Interviewer: Which surface does this antibody Fv cover on its target, a bacterial RNA polymerase alpha subunit C-terminal domain-containing protein?

The target is: MKIEILLERLASPAQRALSNADIKTLEELAKHTEREILDLHGIGKNAMAVIKTTLDEHGLSLKS

The starting design is: VH: EVQLVESGGGLVQPGGSLRLSCAASGFTLDDYSIHWVRQAPGKGLEWVASINPDFGFTSYADSVKGRFTISADTSKNTAYLQMNSLRAEDTAVYYCARGDYIYDEETGYVSLFDYWGQGTLVTVSS VL: DIQMTQSPSSLSASVGDRVTITCRASQSIYSALAWYQQKPGKAPKLLIYSTSNLQSGVPSRFSGSRSGTDFTLTISSLQPEDFATYYCQQLFITPYTFGQGTKVEIK

The predicted pose of the binder on its target:
């Protein structure tokens, strides 16, 4: 699943954060913990909520 | 002074095309997002498309996907909406709006559409 | 998509009245809700962003609040210049959907 499915839902700061981290798929994103993603500059609670919702829609979740 | 000026509206037949322009002044386009919002006569507001000019990411309402393309030319400080395969239901005033972001301690970055142009009318009619 | 249900569709009130307008989101949008004022023939004007933050230059008689997925715009003392249509918009996730609008008429 291309990361663009998630990026098109997000505000610019979060789009930039994920792009700069070179995460290209939802499956790659799911290999990270919530804390690791929150530590990216530009990811806050709103963006995290959108990330979790989008992963869940595709049968994925962040790493525990 | 922040300003957005839409142009390119007009009368077009169904199936036709138009390109709208959103000329920005008083700010650098690539530091913000740009959004198109439309309003059919006597109706409410409908978000149409957004672009982040920095990375070129775009998003579209389902009603326009595959027919409309949002773009930006940062060298001209102008955003565009290319509208193809126009339908009668696309008849509306089209506004462009600047998207800014502010930090909120509770939620992180929060979007807002802080400045709007005055709109350009698109009429799709036989 | 997140539906924004706005009520009432219209109201009439007198100068000085307290006016409330509500907007309900079909799912959680946290605080990502904006309110706009639109006068006939004009572009929308941002009043409130992130539920309760007053945009610069907007009179303090405007305020916003939230209870769960229910959001409220309040005009504490209606003025003649407040005759307009008001819209909410969620800015949590695209598509950034609007409520259908509330027309405020002066009696």

Designer: It covers a mostly helical patch formed by two stretches, Leu7 to Asn20 and His41 to Val50. Heavy-chain residues carry the prefix H:, light-chain residues L: and target residues none, with sequential numbering along each chain. All structures and outcomes here are computed, and none is measured. Each candidate is compared with the template, the best design so far.

Interviewer: What happens with H:Tyr101Ser and H:Gly108Asp?

Designer: The pair is predicted to be harmful. In the template, H:Tyr101 in CDR-H3 packs against Ala11, Ser12 and Pro13 and hydrogen-bonds to Ser12, while H:Gly108 grazes Gly44 and Lys45. The candidate has no reliable pose. Losing the ring or adding a charge near the target's backbone could each be responsible.

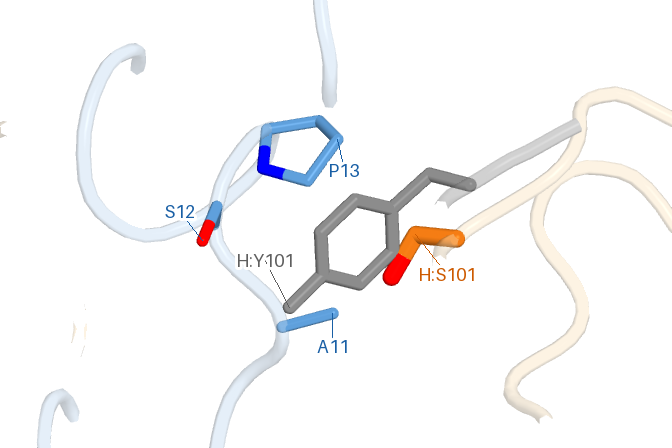
H:Tyr101Ser beside Ala11, Ser12 and Pro13, with the old side chain gray, the new one orange and the target's residues blue. Dashes in these pictures mark polar contacts in a single prediction; the text goes by what most predictions agree on, which may be fewer bonds.

Interviewer: And H:Ser111Met?

Designer: The modelled interface deteriorates sharply. This CDR-H3 serine only brushes Ala11, and with methionine the antibody cannot be placed confidently. So slight a contact explains little, though the longer side chain may disturb the loop.

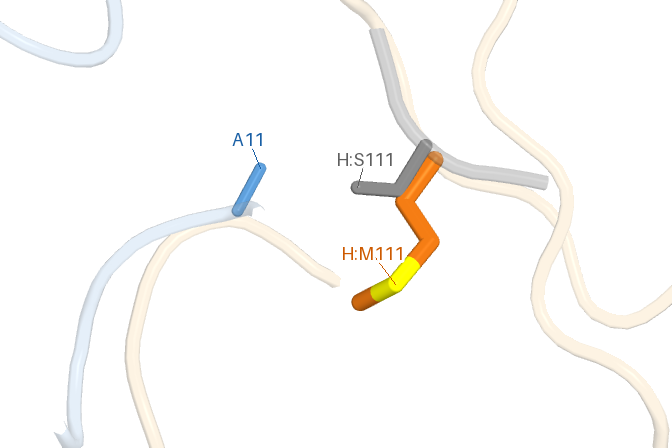
H:Ser111Met with target Ala11.

Interviewer: How about H:Phe57Lys with L:Phe92Arg?

Designer: Predicted binding is much weaker. H:Phe57 in CDR-H2 rests on Leu7 and Gln15, and L:Phe92 in CDR-L3 on Asn46, Ala49 and Val50. No dependable pose emerges after the swap. Flexible, charged side chains are probably poor covers for these partly hydrophobic spots, but their effects cannot be separated.

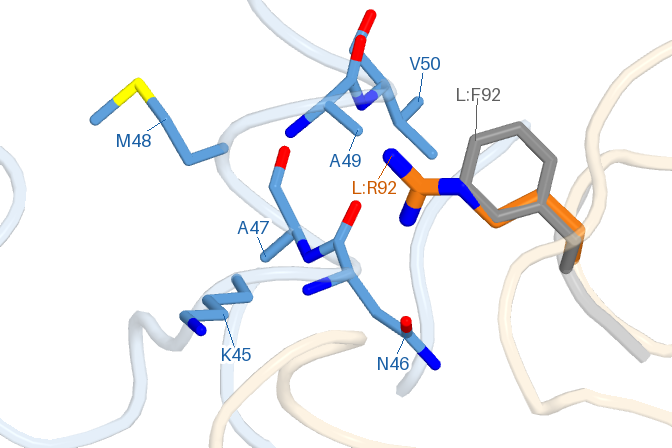
L:Phe92Arg, overlaid on the earlier design's pose, near Asn46, Ala49 and Val50.

Interviewer: What does H:Phe55Tyr do?

Designer: It is predicted to be helpful. The CDR-H2 phenylalanine lies against Arg16 and Ser19. Tyrosine keeps that packing and adds a hydrogen bond to Asn20, which plausibly accounts for the gain. This candidate becomes the template.

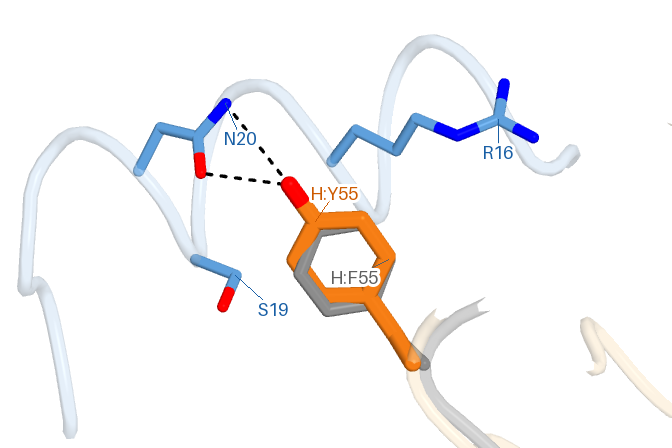
H:Phe55Tyr with Arg16, Ser19 and Asn20.

Interviewer: What about H:Tyr101Arg together with L:Tyr96Asn?

Designer: They are predicted to be very damaging. H:Tyr101 still covers Ala11, Ser12 and Pro13 in the new template, and L:Tyr96 in CDR-L3 lightly touches Arg9, Leu10 and Ala11. With both rings gone, the binding arrangement is uncertain. Arginine may be unwelcome on a face that already carries Arg9 and Arg16, though either mutation could be at fault.

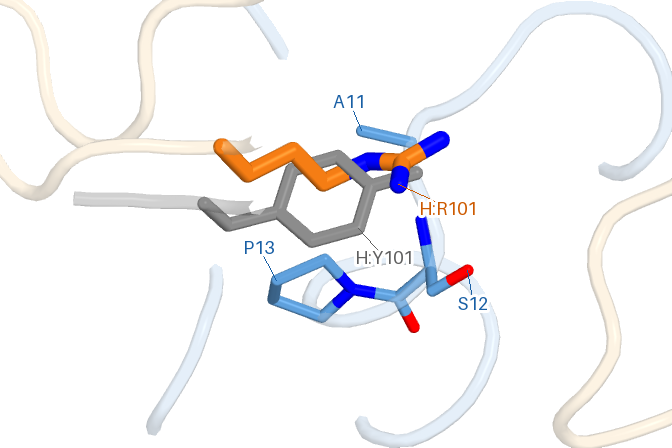
H:Tyr101Arg next to Ala11, Ser12 and Pro13.

Interviewer: Suppose H:Ser111Met is combined with L:Ile93Thr?

Designer: Predicted binding is far weaker. The methionine finds no steady contact where serine brushed Ala11. In CDR-L3, isoleucine's packing on Arg9 and Val50 gives way to a hydrogen bond from threonine to the Arg9 backbone. That trade may be a poor one, but the methionine was very damaging alone in the starting design and could explain the loss.

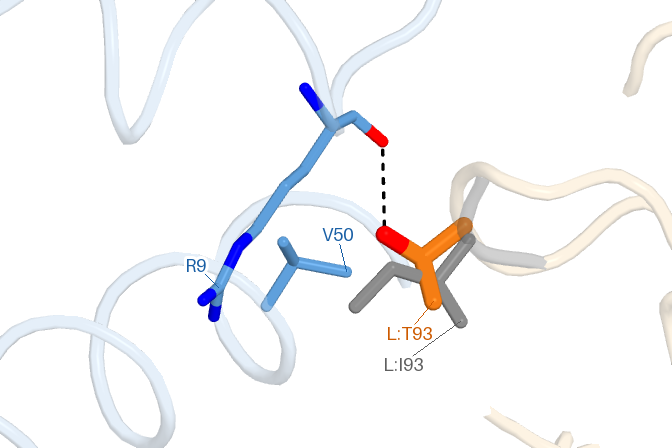
L:Ile93Thr with Arg9 and Val50.

Interviewer: How does H:Tyr101Gly fare?

Designer: The modelled interface deteriorates severely. Glycine leaves no side chain to cover Ala11, Ser12 and Pro13, and the model settles on no convincing pose. This mutation stands alone, so the tyrosine itself matters, perhaps both for packing and for steadying the loop.

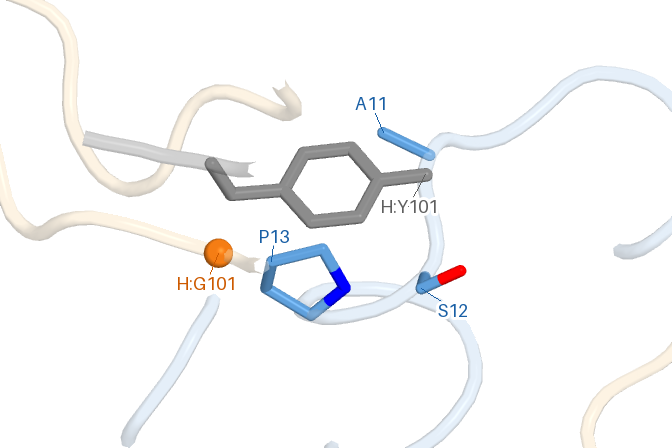
H:Tyr101Gly alongside Ala11, Ser12 and Pro13.

Interviewer: And H:Tyr101Leu?

Designer: This is also predicted to be very harmful, with no trustworthy placement over Ala11, Ser12 and Pro13. Leucine is hydrophobic but has neither a flat ring nor a hydroxyl. Aromatic rings often pack well against proline, so I infer that this spot needs more than nonpolar bulk.

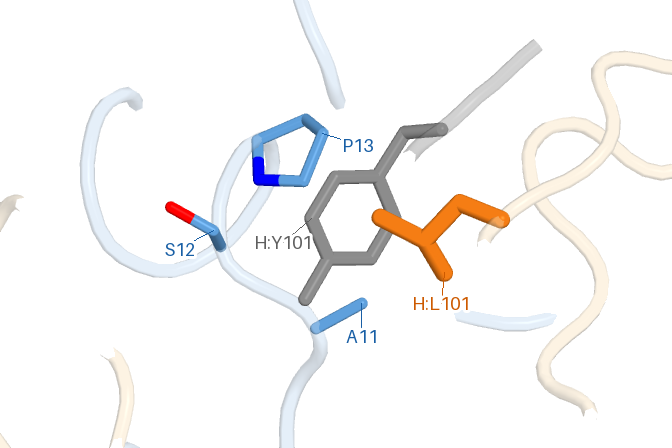
H:Tyr101Leu facing Ala11, Ser12 and Pro13.

Interviewer: What comes of H:Asn52Tyr with H:Ser59Arg?

Designer: Predicted binding falls steeply. In CDR-H2, H:Asn52 hydrogen-bonds to Gln15 and H:Ser59 sits against Glu8. Arginine could in principle pair with that glutamate, but the candidate yields no credible complex. Both replacements are much larger, so crowding at either site is a possible cause.

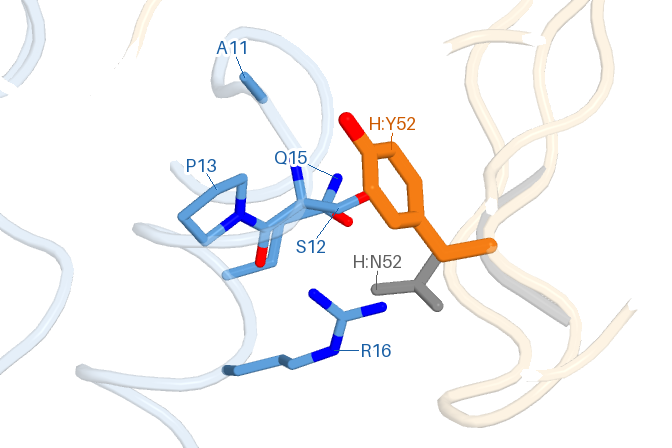
H:Asn52Tyr, superimposed on the earlier design's pose, near Ser12, Gln15 and Arg16.

Interviewer: And H:Gly108Asp with L:Tyr30Asn?

Designer: The combination is predicted to be highly damaging. H:Gly108 skims Gly44, and L:Tyr30 in CDR-L1 leans on Ala49. The candidate's position on the target is unresolved. Aspartate may not fit where the loops approach, and asparagine offers less packing surface than tyrosine, but neither is tested alone.

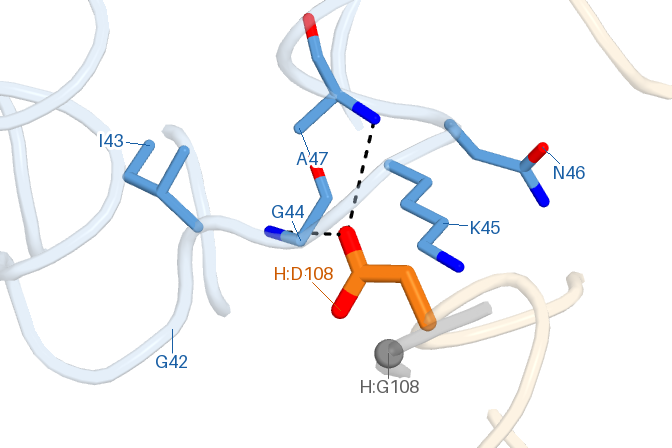
H:Gly108Asp by the target stretch from Gly42 to Ala47.

Interviewer: What is the effect of L:Phe92Leu?

Designer: Predicted binding is much weaker. Phenylalanine spans Asn46, Ala49 and Val50, whereas the leucine version has no well-defined pose. Since both are hydrophobic, the ring's size and flat shape probably matter on this helix.

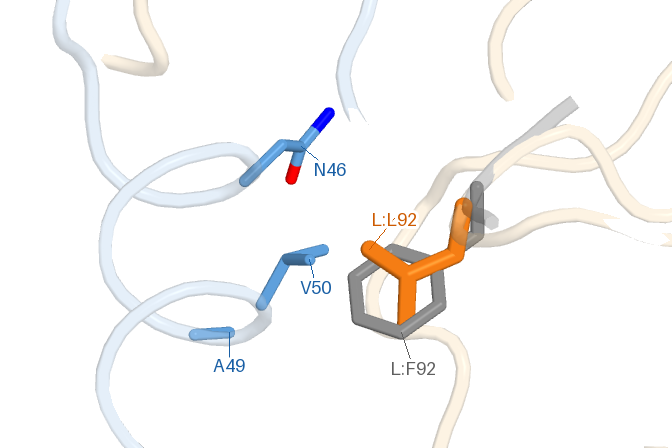
L:Phe92Leu with Asn46, Ala49 and Val50.

Interviewer: How do H:Phe57Lys and L:Tyr96Trp do together?

Designer: The modelled interface deteriorates greatly. In this template H:Phe57 contacts Leu7, Gln15 and Ser19, while L:Tyr96 just reaches Arg9, Leu10 and Ala11. The new contacts cannot be read with confidence. Lysine may cover Leu7 poorly, or tryptophan may be too bulky for its site.

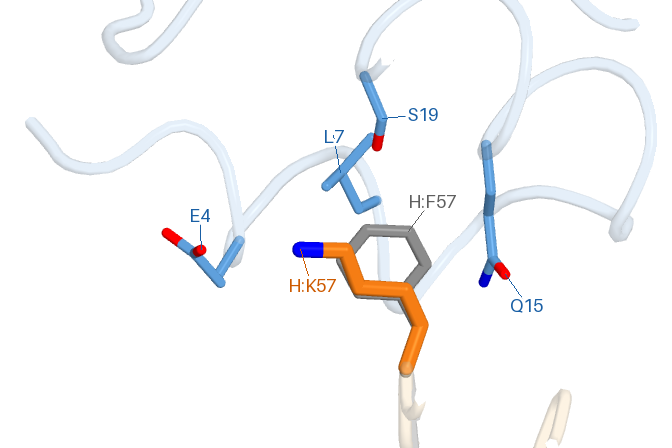
H:Phe57Lys among Glu4, Leu7, Gln15 and Ser19.

Interviewer: What about H:Tyr101Ile plus H:Thr107Gln?

Designer: They are predicted to be strongly harmful, and the pose is unreliable. Like leucine, isoleucine removes the ring from Ala11, Ser12 and Pro13, which may be enough. H:Thr107 in CDR-H3 makes backbone-to-backbone hydrogen bonds with Lys45 and Asn46. Glutamine could keep those in principle, so its own effect is unknown.

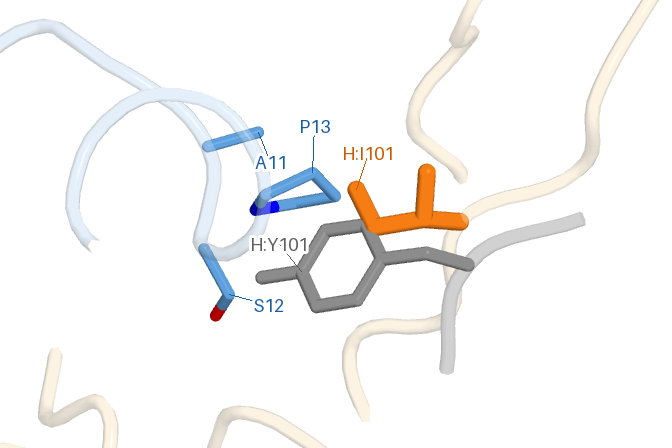
H:Tyr101Ile close to Ala11, Ser12 and Pro13.

Interviewer: And H:Gly108Pro with L:Phe92Pro?

Designer: Predicted binding drops a long way. The template has the glycine near Gly44 and the phenylalanine on Asn46, Ala49 and Val50, but the candidate has no clear docking position. Proline restricts the backbone and removes its hydrogen-bond donor, so either loop could be distorted, on top of losing the aromatic ring.

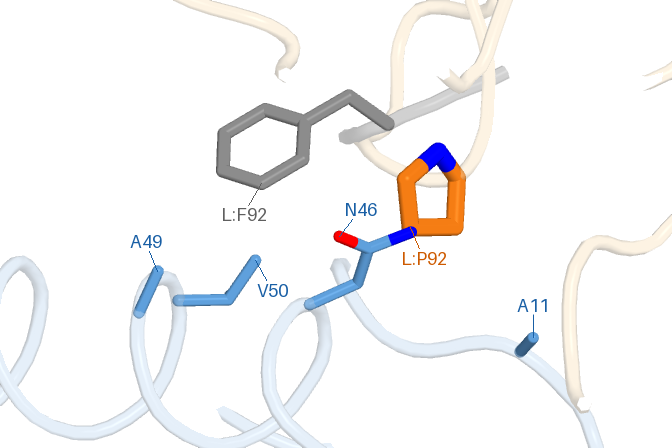
L:Phe92Pro, laid over the earlier design's pose, with Ala11, Asn46, Ala49 and Val50.

Interviewer: What happens with H:Tyr101Ser and L:Tyr96His?

Designer: The pair is predicted to be very damaging, again without a dependable complex. Serine keeps a hydroxyl but presumably cannot cover Ala11, Ser12 and Pro13 as tyrosine does. Histidine alters the light contact with Arg9, Leu10 and Ala11, and its share of the loss is unclear.

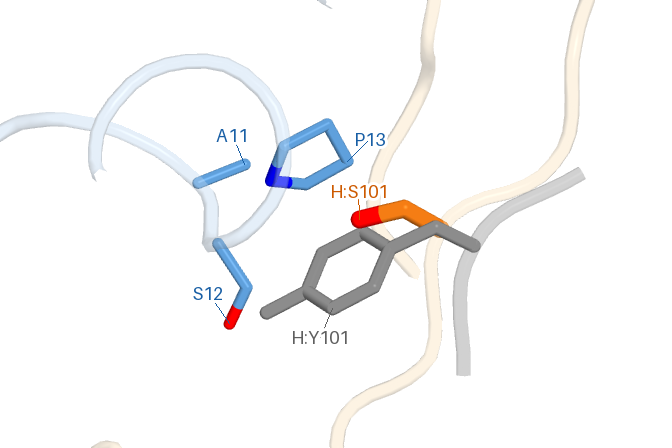
H:Tyr101Ser shown with Ala11, Ser12 and Pro13.

Interviewer: And H:Asp31Tyr with H:Tyr55Phe?

Designer: The modelled interface improves greatly, and this candidate becomes the template. H:Asp31 in CDR-H1 only grazed Arg16, and the tyrosine replacing it has no steady target contact. The restored H:Phe55 keeps the packing on Arg16 and Ser19 but gives up the bond to Asn20. Elsewhere, the H:Tyr109 backbone gains a hydrogen bond to Asn46, and L:Thr94 gains a backbone-to-backbone bond with Arg9. The mutated residues' own contacts do not explain the improvement.

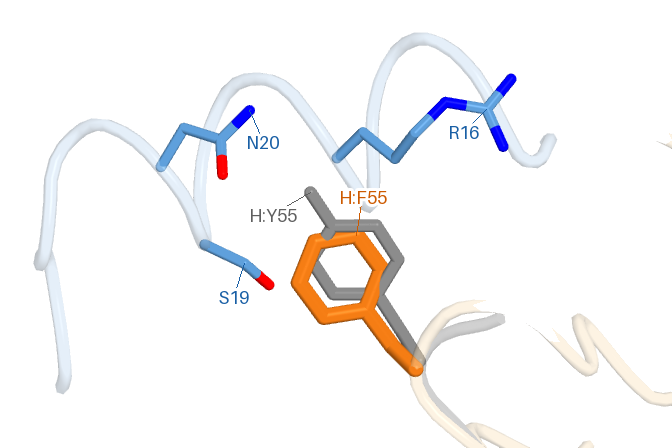
H:Tyr55Phe with Arg16, Ser19 and Asn20.

Interviewer: Which design is best overall?

Designer: That one, with a confidently modelled interface and far stronger predicted binding than the starting design.

Its sequence is: VH: EVQLVESGGGLVQPGGSLRLSCAASGFTLDYYSIHWVRQAPGKGLEWVASINPDFGFTSYADSVKGRFTISADTSKNTAYLQMNSLRAEDTAVYYCARGDYIYDEETGYVSLFDYWGQGTLVTVSS VL: DIQMTQSPSSLSASVGDRVTITCRASQSIYSALAWYQQKPGKAPKLLIYSTSNLQSGVPSRFSGSRSGTDFTLTISSLQPEDFATYYCQQLFITPYTFGQGTKVEIK

Because H:Phe55 is restored, it differs from the start only by H:Asp31Tyr, so that mutation earns the credit in this comparison. I infer an indirect effect, perhaps on how the loops sit. Whether H:Tyr55 would add to it is untested.

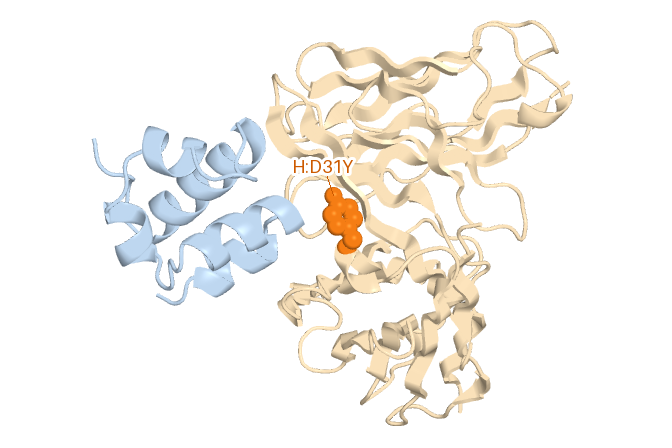
The whole final complex, with the target pale blue, the binder pale orange and the side chain that differs from the start as orange spheres.

Interviewer: So what does this target want from a binder?

Designer: The predictions favor aromatic rings on both stretches. The clearest cases are H:Tyr101, which in the final design packs on Pro13 and hydrogen-bonds to Arg16, and L:Phe92 over Asn46, Ala49 and Val50. Leucine replaces neither. H:Phe55 on Arg16 and Ser19, H:Phe57 on Leu7 and Gln15, H:Tyr109 on Pro13 and Gly42, and L:Tyr30 on Asn46 and Ala49 extend that cover, with L:Ile93 against Arg9 and Val50. Either phenylalanine or tyrosine suits heavy position 55, and tyrosine is favored over aspartate at heavy position 31.

Polar contacts come from H:Asn52 to Gln15, H:Tyr109 to His41, and backbone hydrogen bonds linking H:Thr107 to Lys45 and Asn46 and L:Thr94 to Glu8 and Arg9. The predictions favor keeping H:Ser111 small and, on weaker evidence from paired mutations, leaving H:Asn52, H:Ser59, H:Gly108 and L:Tyr96 as they are. They argue against trading the contacting rings for small, aliphatic or charged side chains, and against assuming that a residue with little target contact is free to change.